User: The target is a reactive intermediate/imine deaminase from a Marinimicrobia bacterium, possibly one domain of it. The binder is an antibody Fv. Residues are numbered sequentially along each chain.
Target: MPKEVHHPAGSHVAGPYSPAVSAGDLVFTAGQVPLDPETGKLVEGDFKTRVRQTLDNLSNLLQSAGSSMDQAVKVTVYLTDLSRFAEINKVFSDYFPKEPPARSAVQVSKLPLDADIEIECIAVRKK
Starting heavy and light chains: VH: EVQLVESGGGLVQPGGSLRLSCAASGFTFSVYVMHWVRQAPGKGLEWVAVIFAEFDVTAYADSVKGRFTISADTSKNTAYLQMNSLRAEDTAVYYCARGGPYRKSPMKYWGQGTLVTVSS VL: DIQMTQSPSSLSASVGDRVTITCRASQDISNELAWYQQKPGKAPKLLIYSASTLQSGVPSRFSGSGSGTDFTLTISSLQPEDFATYYCQQYDDLPLTFGQGTKVEIK

Predicted complex (target, then binder):
């Protein structure tokens, strides 16, 4: 089961980890935060804007790893404030309008860069 | 660079049919939603349809439901608008536009438009 | 359907003026609002999305504000190239809908 590392152009990696790794048919992503790929800083705006940016970053990463959002099988959402969980569902329904992946959501004390959301994904590689 | 080029517009009689094409380049076609938006002469913009090809999801404005069909051929990086049972009020410039990787998204890239005229 | 009402329908202003265009949604659309500029014979161009986020490559004299039902596009110092029609558009729910447009004329 060969391991393959994916490091797309413009990804912001600040430590000893790969943006995505595939093994066989599965792709595993690093947690994505709402970084603006143009500036390298967290996007300004409301919580829904940060959720969209995080999912856009995930979509771009999956594409670079030979996958896509429609091939996602598991998504894990880390939040610093779980009371905001309902705000995520509308955004997710637009990103996953059909056959959405399995999902976990969990509150954590702190996220990298003082982000309020981080999302990681397991997906299937496209043939 | 992202480019969108519409074609297939022309003059057609009421009740007729026409197929518009939107040839796309510069991005992974299936990942982003593609919209059709029309503008009647001297009038404002009207959203017509959207396709999210990787999920096989579509939606339509009420004014065109049952008459128009949006589709995509990802192997040709092309979106289509099949327009049947055309009416005079369908006369417009038809634009294709690319949104984000989510169904209800704003339209960042636009083609030049193609004119459809429905008259007897 | 969510109706979008723009005001004014047209305006005339001088180079250097501050121009404000408003857009009202018939229901709460959160920040799901975009602004487009369209010049005669050209396709629309995205200026603002998420109510206030400036699209890349758009001059900083353009800004957007608002949330819920009331939204504003501001041009802080009108330039000759800003002569155009401006449209707001909601993307909170299908069908996606545009305002009727605001024509900005330079005196």
């Amino acid at each position: 089961m060969p391991k393959e590392v994916h490091h797309p152009a413009g990804s912001h990696v600040a430590g000893p980890y790969s943006p995505a790794v595939s093994a066989g048919d599965l792709v595993f992503t690093a947690g994505q935060v709402p970084l603006d790929p143009e500036t390298g800083k967290l996007v300004e705006g409301d919580f829904k804007t940060r959720v969209r940016q995080t999912l856009d970053n995930l979509s771009n990463l999956l594409q670079s790893a030979g996958s896509s959002m429609d091939q996602a099988v598991k998504v894990t959402v880390y939040l610093t404030d779980l009371s905001r969980f309902a705000e995520i569902n509308k955004v997710f329904s637009d990103y996953f309008p059909k056959e959405p992946p399995a999902r976990s959501a969990v509150q954590v004390s702190k996220l990298p860069l003082d982000a309020d959301i981080e999302i990681e994904c397991i997906a299937v590689r496209k043939k | 660079e992202v480019q969108l080029v519409e074609s297939g517009g022309g003059l057609v009689q009421p009740g007729g049919s026409l197929r518009l094409s939107c040839a796309a380049s510069g991005f992974t076609f299936s990942v982003y939603v593609m919209h059709w938006v029309r503008q009647a002469p001297g009038k404002g913009l009207e959203w017509v349809a959207v396709i999210f090809a990787e999920f096989d999801v579509t939606a339509y404005a009420d004014s065109v439901k049952g008459r128009f069909t949006i589709s995509a051929d990802t192997s040709k990086n092309t979106a289509y608008l099949q327009m049947n049972s055309l009416r005079a009020e369908d006369t417009a410039v038809y634009y294709c536009a690319r949104g984000g990787p989510y169904r209800k998204s704003p339209m960042k890239y636009w083609g030049q438009g193609t004119l459809v005229t429905v008259s007897s | 359907d969510i109706q979008m009402t723009q005001s004014p329908s047209s305006l005339s202003a001088s180079v250097g003026d501050r121009v404000t265009i408003t857009c009202r949604a018939s229901q709460d659309i959160s920040n799901e609002l975009a602004w487009y500029q369209q010049k005669p014979g050209k396709a629309p161009k995205l200026l603002i999305y998420s109510a206030s986020t400036l699209q890349s490559g758009v001059p900083s004299r353009f800004s957007g504000s608002g949330s819920g039902t009331d939204f504003t596009l501001t041009i802080s110092s009108l330039q000759p190239e800003d002569f155009a029609t401006y449209y707001c558009q909601q993307y909170d729910d299908l069908p996606l809908t545009f305002g009727q447009g605001t024509k900005v004329e330079i005196k």
What does the binding site look like?

Reply: It combines helices and loops. Lys48, Arg52 and Lys90 give it positive charge, Asp56, Asp70 and Asp94 negative charge, and Tyr95, Phe96 and Pro97 a greasy patch. In the starting model, heavy Phe52 and Phe55 cover that patch, heavy Tyr102, Arg103 and Lys104 gather around Asp94, and light Glu32 faces Lys48 and Arg52. All of this is computed, not measured: the structures are predictions, and each mutant's effect on binding is judged from them.

User: Heavy Phe52, in CDR-H2, sits against target Pro97. What does heavy F52V do?

Reply: It is strongly disfavored by the calculation, so the starting design stays the incumbent. Phe52 loses its place on Pro97, and the model gives no reliable placement for Val52. Valine is smaller and not aromatic, so it probably covers the proline too poorly.

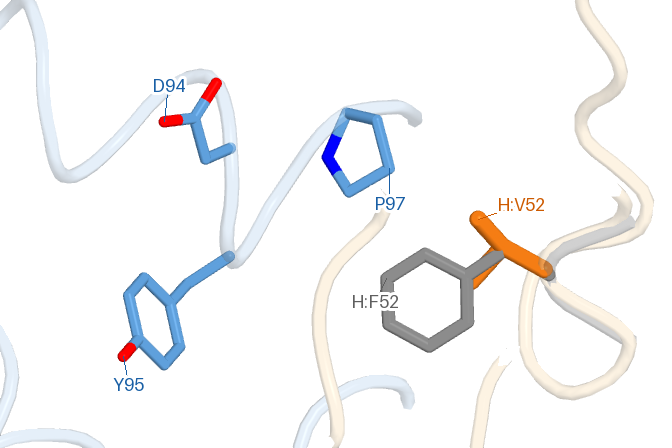
Heavy F52V, with the old side chain in gray, the new one in orange and target Asp94, Tyr95 and Pro97 in blue. Each close-up shows one of several predicted models, with close polar atoms joined by dashes; only those that persist from model to model count as bonds in the text.

User: What about a double mutant, heavy S30V in CDR-H1 plus light S30I in CDR-L1?

Reply: It ranks lower than the incumbent, which is kept. Light Ser30 hydrogen-bonds to target Lys48; Ile30 hardly makes contact there, perhaps because its side chain is purely greasy. Heavy residue 30 is marginal before and after. Contacts from heavy Thr28, heavy Pro101 and light Asn31 to the target also disappear, and the pair can't be untangled.

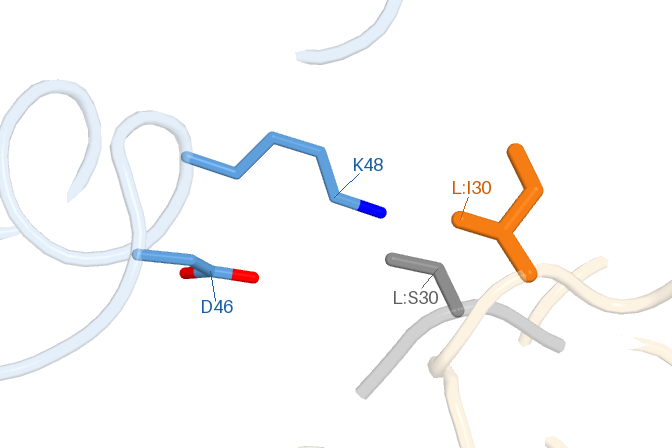
Light S30I beside target Asp46 and Lys48.

User: Heavy Thr28, in CDR-H1, hydrogen-bonds to target Gln63. What if T28I joins F52V, both in the heavy chain?

Reply: Affinity is expected to fall sharply, and the incumbent stands. Neither new side chain is placed with confidence, so the Gln63 hydrogen bond and the Pro97 packing can't be counted on. F52V alone already does this badly, so the pair says little about T28I.

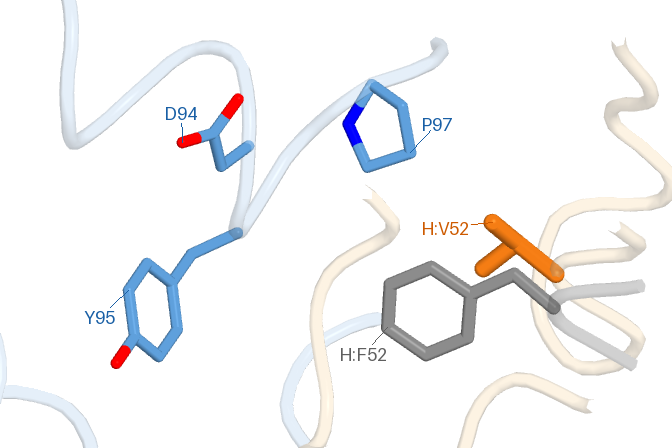
Heavy F52V, from the T28I + F52V mutant, near target Asp94, Tyr95 and Pro97.

User: Heavy Lys104, in CDR-H3, forms a salt bridge with target Asp94 but also lies near Lys90, another positive charge. How does heavy K104H fare?

Reply: The calculation ranks it level with the incumbent, and it isn't carried forward. His104 still packs against Asp94 without the salt bridge, while heavy Arg103 gains packing on Pro97. Losing an attraction and a repulsion together may roughly cancel out.

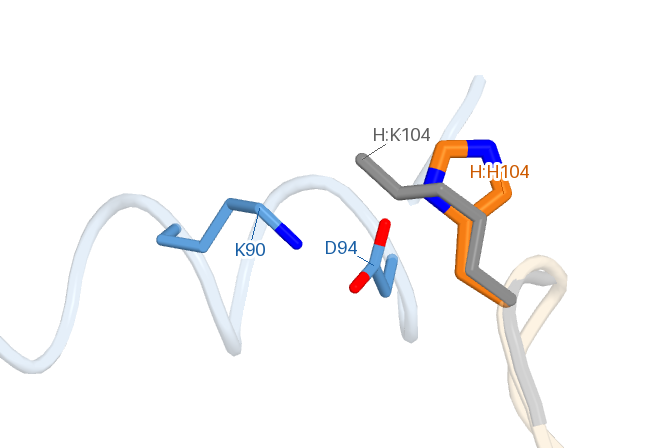
Heavy K104H between target Lys90 and Asp94.

User: Heavy Phe55, in CDR-H2, spans target Met69, Asp70, Tyr95, Phe96 and Pro97. What does heavy F55L do?

Reply: This substitution ranks far lower, leaving the incumbent in place. Leu55 is greasy too, yet its interface isn't predicted with any certainty. The likely shortfall is size and aromaticity: leucine has no flat ring to spread over so many neighbors.

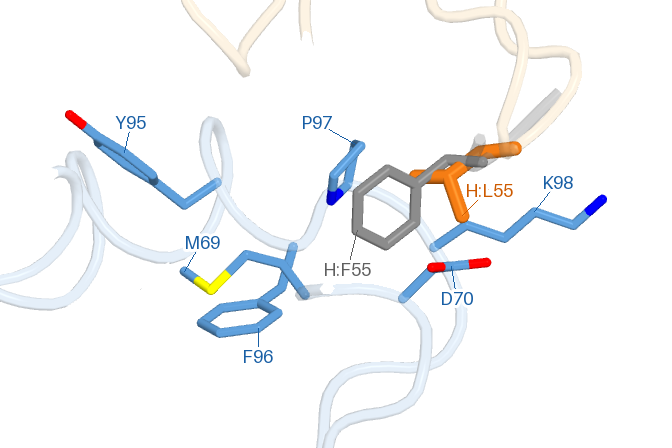
Heavy F55L, laid onto the earlier design's pose, with target Met69, Asp70, Tyr95, Phe96, Pro97 and Lys98.

User: Heavy Val31, in CDR-H1, packs against target Gln63. Does heavy V31T matter?

Reply: Hardly: the mutant is neither favored nor disfavored, and the incumbent keeps Val31. Thr31 packs on Gln63 just as valine does. The two side chains are close in size, which plausibly explains the tie.

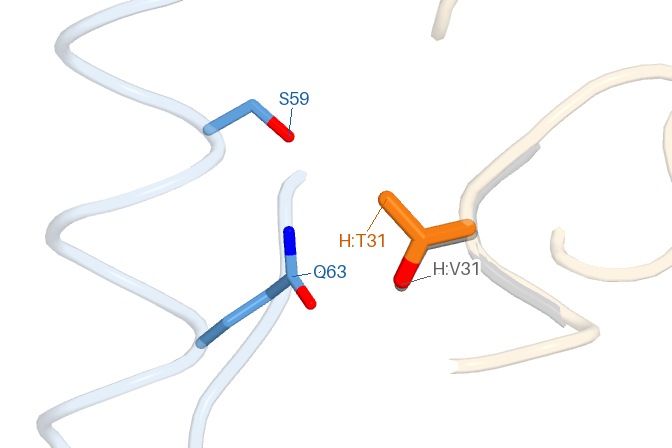
Heavy V31T near target Ser59 and Gln63.

User: Two CDR-H3 substitutions now, heavy Y102F + K104W. Tyr102 packs on target Arg52, Asp94 and Tyr95.

Reply: The pair is heavily disfavored by the calculation and is dropped. The model is unsure where either new side chain goes. Y102F removes only a hydroxyl, whereas K104W swaps a positive charge near Asp94 for a bulky neutral ring, but nothing here shows which one does the harm.

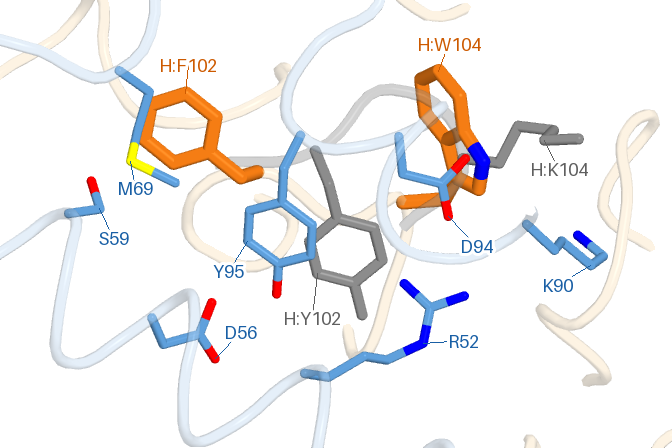
Heavy Y102F + K104W, with target Arg52, Asp56, Ser59, Met69, Lys90, Asp94 and Tyr95.

User: And heavy F55K together with light S30W?

Reply: A large loss of affinity is expected, so the incumbent remains. Neither Lys55 nor Trp30 gets a trustworthy position. Lysine puts a charge where Phe55 packs on greasy residues, a probable problem, though the share due to S30W stays unknown.

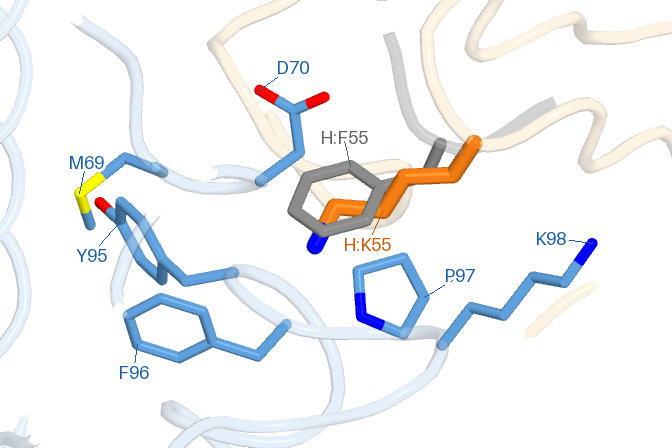
Heavy F55K, laid onto the earlier design's pose, with target Met69, Asp70, Tyr95, Phe96, Pro97 and Lys98.

User: Heavy Arg103, in CDR-H3, has a salt bridge, packing and a backbone-to-backbone hydrogen bond, all with target Asp94. What does heavy R103L do?

Reply: It ranks far higher and becomes the new incumbent. The salt bridge goes, but Leu103 keeps the packing and the backbone hydrogen bond, and the backbone of heavy Lys104 adds another to Asp94. That gain looks small beside the size of the improvement, so the contacts don't fully explain it.

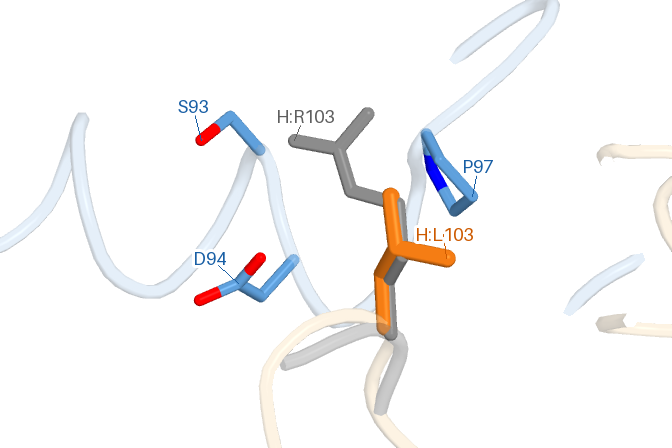
Heavy R103L near target Ser93, Asp94 and Pro97.

User: With Leu103 in place, consider heavy E54K + light E32Y. Heavy Glu54 lies near target Asp70, a like charge, and light Glu32 bridges to Lys48 and Arg52.

Reply: This mutant is far worse by prediction, and the incumbent holds. Both new side chains lack a dependable pose. Lys54 could in principle attract Asp70, but Tyr32 gives up a negative charge facing two positive ones. The pair alone can't assign the blame.

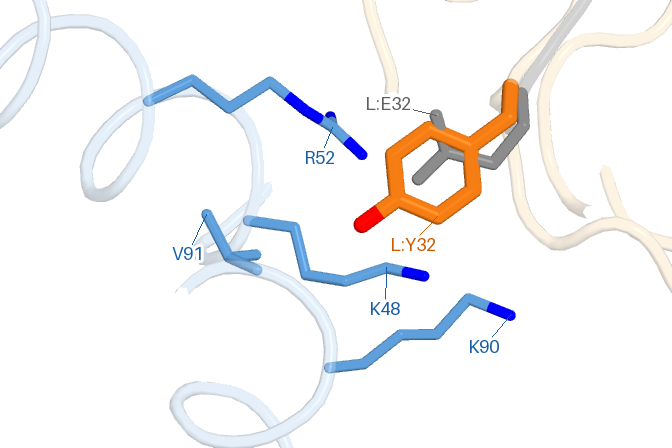
Light E32Y, laid onto the earlier design's pose, with target Lys48, Arg52, Lys90 and Val91.

User: Back to heavy position 52, this time with a larger greasy residue than valine: F52L?

Reply: It is disfavored, though less severely than F52V was against its own incumbent, and Phe52 stays. Leu52 still packs on Pro97, and heavy Tyr32 gains a hydrogen bond to Gln63. However, Leu103 loses its packing on Asp94 and light Ser30 its hydrogen bond to Lys48. An aromatic ring probably suits Pro97 better.

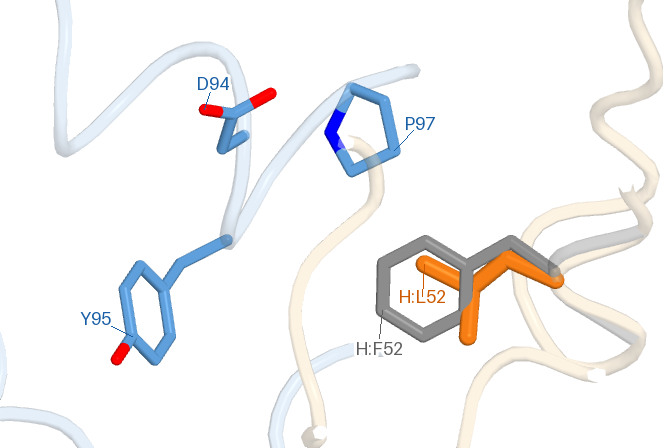
Heavy F52L near target Asp94, Tyr95 and Pro97.

User: What about heavy F55L + Y102R?

Reply: The calculation ranks it far lower, and it isn't kept. Leu55 holds on to Asp70, Pro97 and Lys98 but loses Met69, Tyr95 and Phe96. Arg102 keeps Tyr102's packing and hydrogen-bonds to Tyr95, yet it sits near Arg52, where like charges should repel. F55L was also poor alone, so Y102R's own effect is unclear.

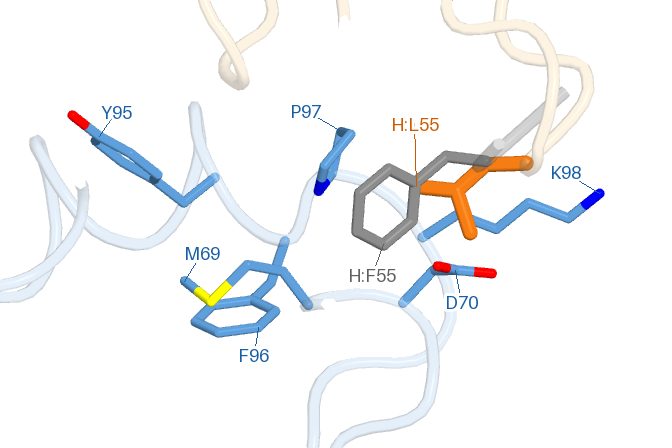
Heavy F55L, from the F55L + Y102R mutant, with target Met69, Asp70, Tyr95, Phe96, Pro97 and Lys98.

User: Light Ser30 hydrogen-bonds to target Lys48. What does light S30D change?

Reply: It is favored by the calculation and becomes the incumbent. Asp30 replaces the hydrogen bond with a salt bridge to Lys48, while light Asn31 trades a hydrogen bond to Thr49 for one to Lys48. Opposite charges meeting at Lys48 are the likely reason.

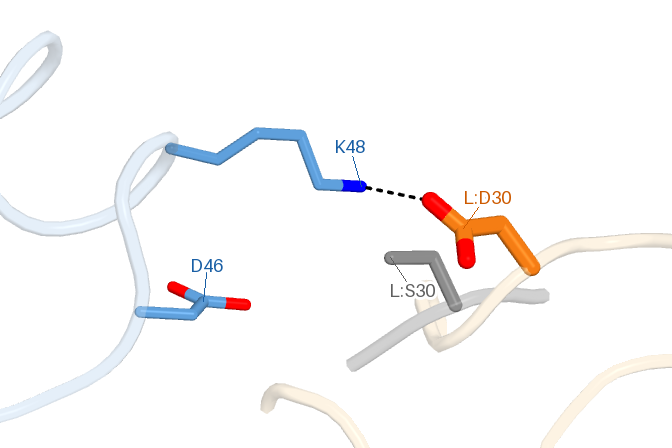
Light S30D beside target Asp46 and Lys48.

User: Light E32Y appeared earlier in a pair. What does it do alone?

Reply: On its own it is expected to reduce affinity greatly, so Glu32 stays. Tyr32 packs on Lys48, Arg52 and Lys90 and hydrogen-bonds to Arg52, and several contacts appear elsewhere. What goes missing is the salt bridging to Lys48 and Arg52, which suggests that charge counts for more here than extra packing.

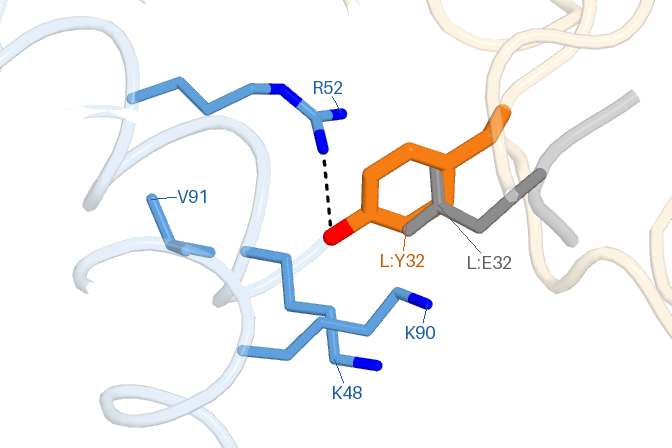
Light E32Y with target Lys48, Arg52, Lys90 and Val91.

User: Heavy V31T returns, joined by P101K in CDR-H3. Pro101 is barely in contact with target Asp56 and Tyr95.

Reply: The double mutant ranks higher and is the new incumbent. Thr31 packs on Gln63 as Val31 did, while Lys101 packs on Asp56 and hydrogen-bonds to Asn60. V31T was neutral alone in an earlier background, so P101K is the likelier source of the gain, perhaps through its longer, positively charged side chain near Asp56.

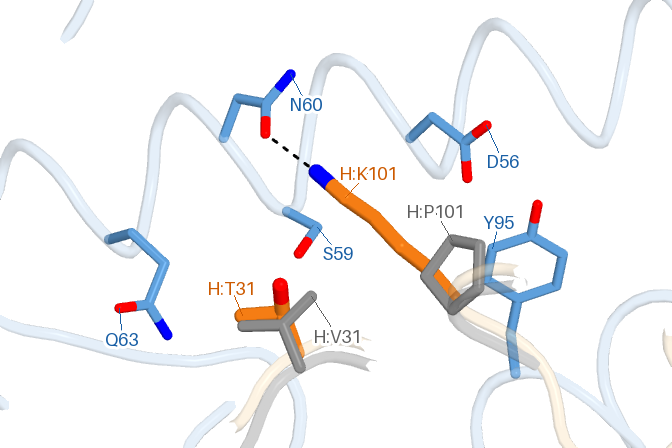
Heavy V31T + P101K with target Asp56, Ser59, Asn60, Gln63 and Tyr95.

User: And light E32D, which shortens the side chain but keeps its charge?

Reply: It comes out even with the incumbent, which keeps Glu32. Asp32 retains the salt bridges to Lys48 and Arg52 and adds one to Lys90. Preserving the negative charge probably explains why so little changes.

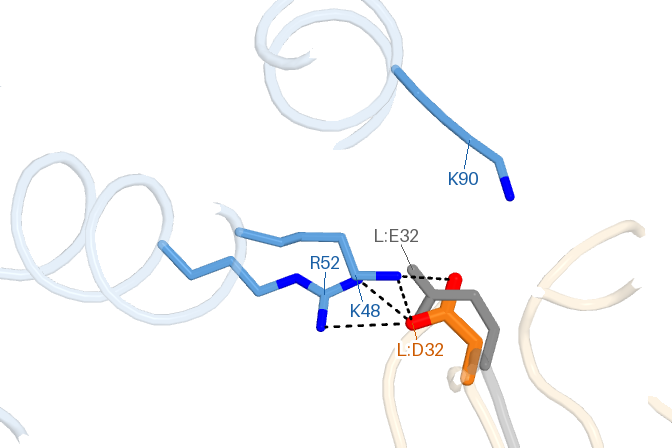
Light E32D with target Lys48, Arg52 and Lys90.

User: So which design ends up best?

Reply: The one carrying heavy V31T, P101K and R103L plus light S30D. It ranks far above the starting design, and its interface is predicted with confidence.
Final heavy and light chains: VH: EVQLVESGGGLVQPGGSLRLSCAASGFTFSTYVMHWVRQAPGKGLEWVAVIFAEFDVTAYADSVKGRFTISADTSKNTAYLQMNSLRAEDTAVYYCARGGKYLKSPMKYWGQGTLVTVSS VL: DIQMTQSPSSLSASVGDRVTITCRASQDIDNELAWYQQKPGKAPKLLIYSASTLQSGVPSRFSGSGSGTDFTLTISSLQPEDFATYYCQQYDDLPLTFGQGTKVEIK

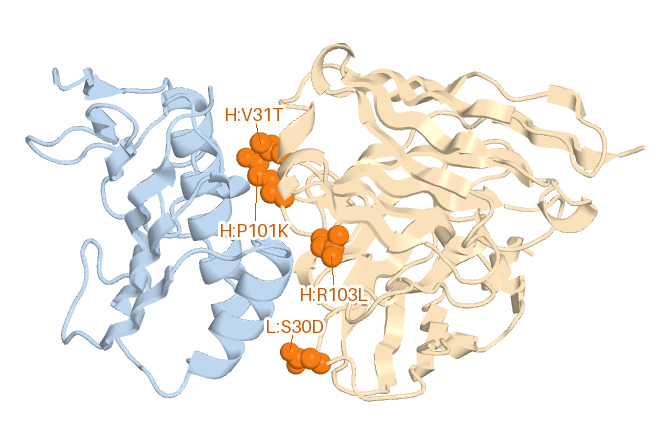
The whole final complex, target in pale blue and binder in pale orange, with the side chains that differ from the start as orange spheres.

User: What does this target want from a binder?

Reply: The predictions favor large aromatics at heavy 52 and 55, over Pro97 and its greasy neighbors. Leucine and valine both do worse at 52, and leucine does at 55; lysine at 55 also fails, though only in a pair. Light 32 needs a negative charge facing Lys48 and Arg52: aspartate matches glutamate, but tyrosine doesn't. At light 30, aspartate beats serine by reaching Lys48, while isoleucine and tryptophan appear only in losing pairs.

Around Asp94, leucine is much preferred to arginine at heavy 103, and heavy 104 accepts lysine or histidine. Lysine at heavy 101 looks helpful near Asp56 and Asn60, though it was tried only alongside V31T. Heavy 31 tolerates valine or threonine. Tyr102 is best kept, as both of its replacements came in losing pairs, but its own contribution remains unproven, as does that of heavy Glu54. Above all, avoid shrinking the aromatics over Pro97 or removing the negative charge at light 32.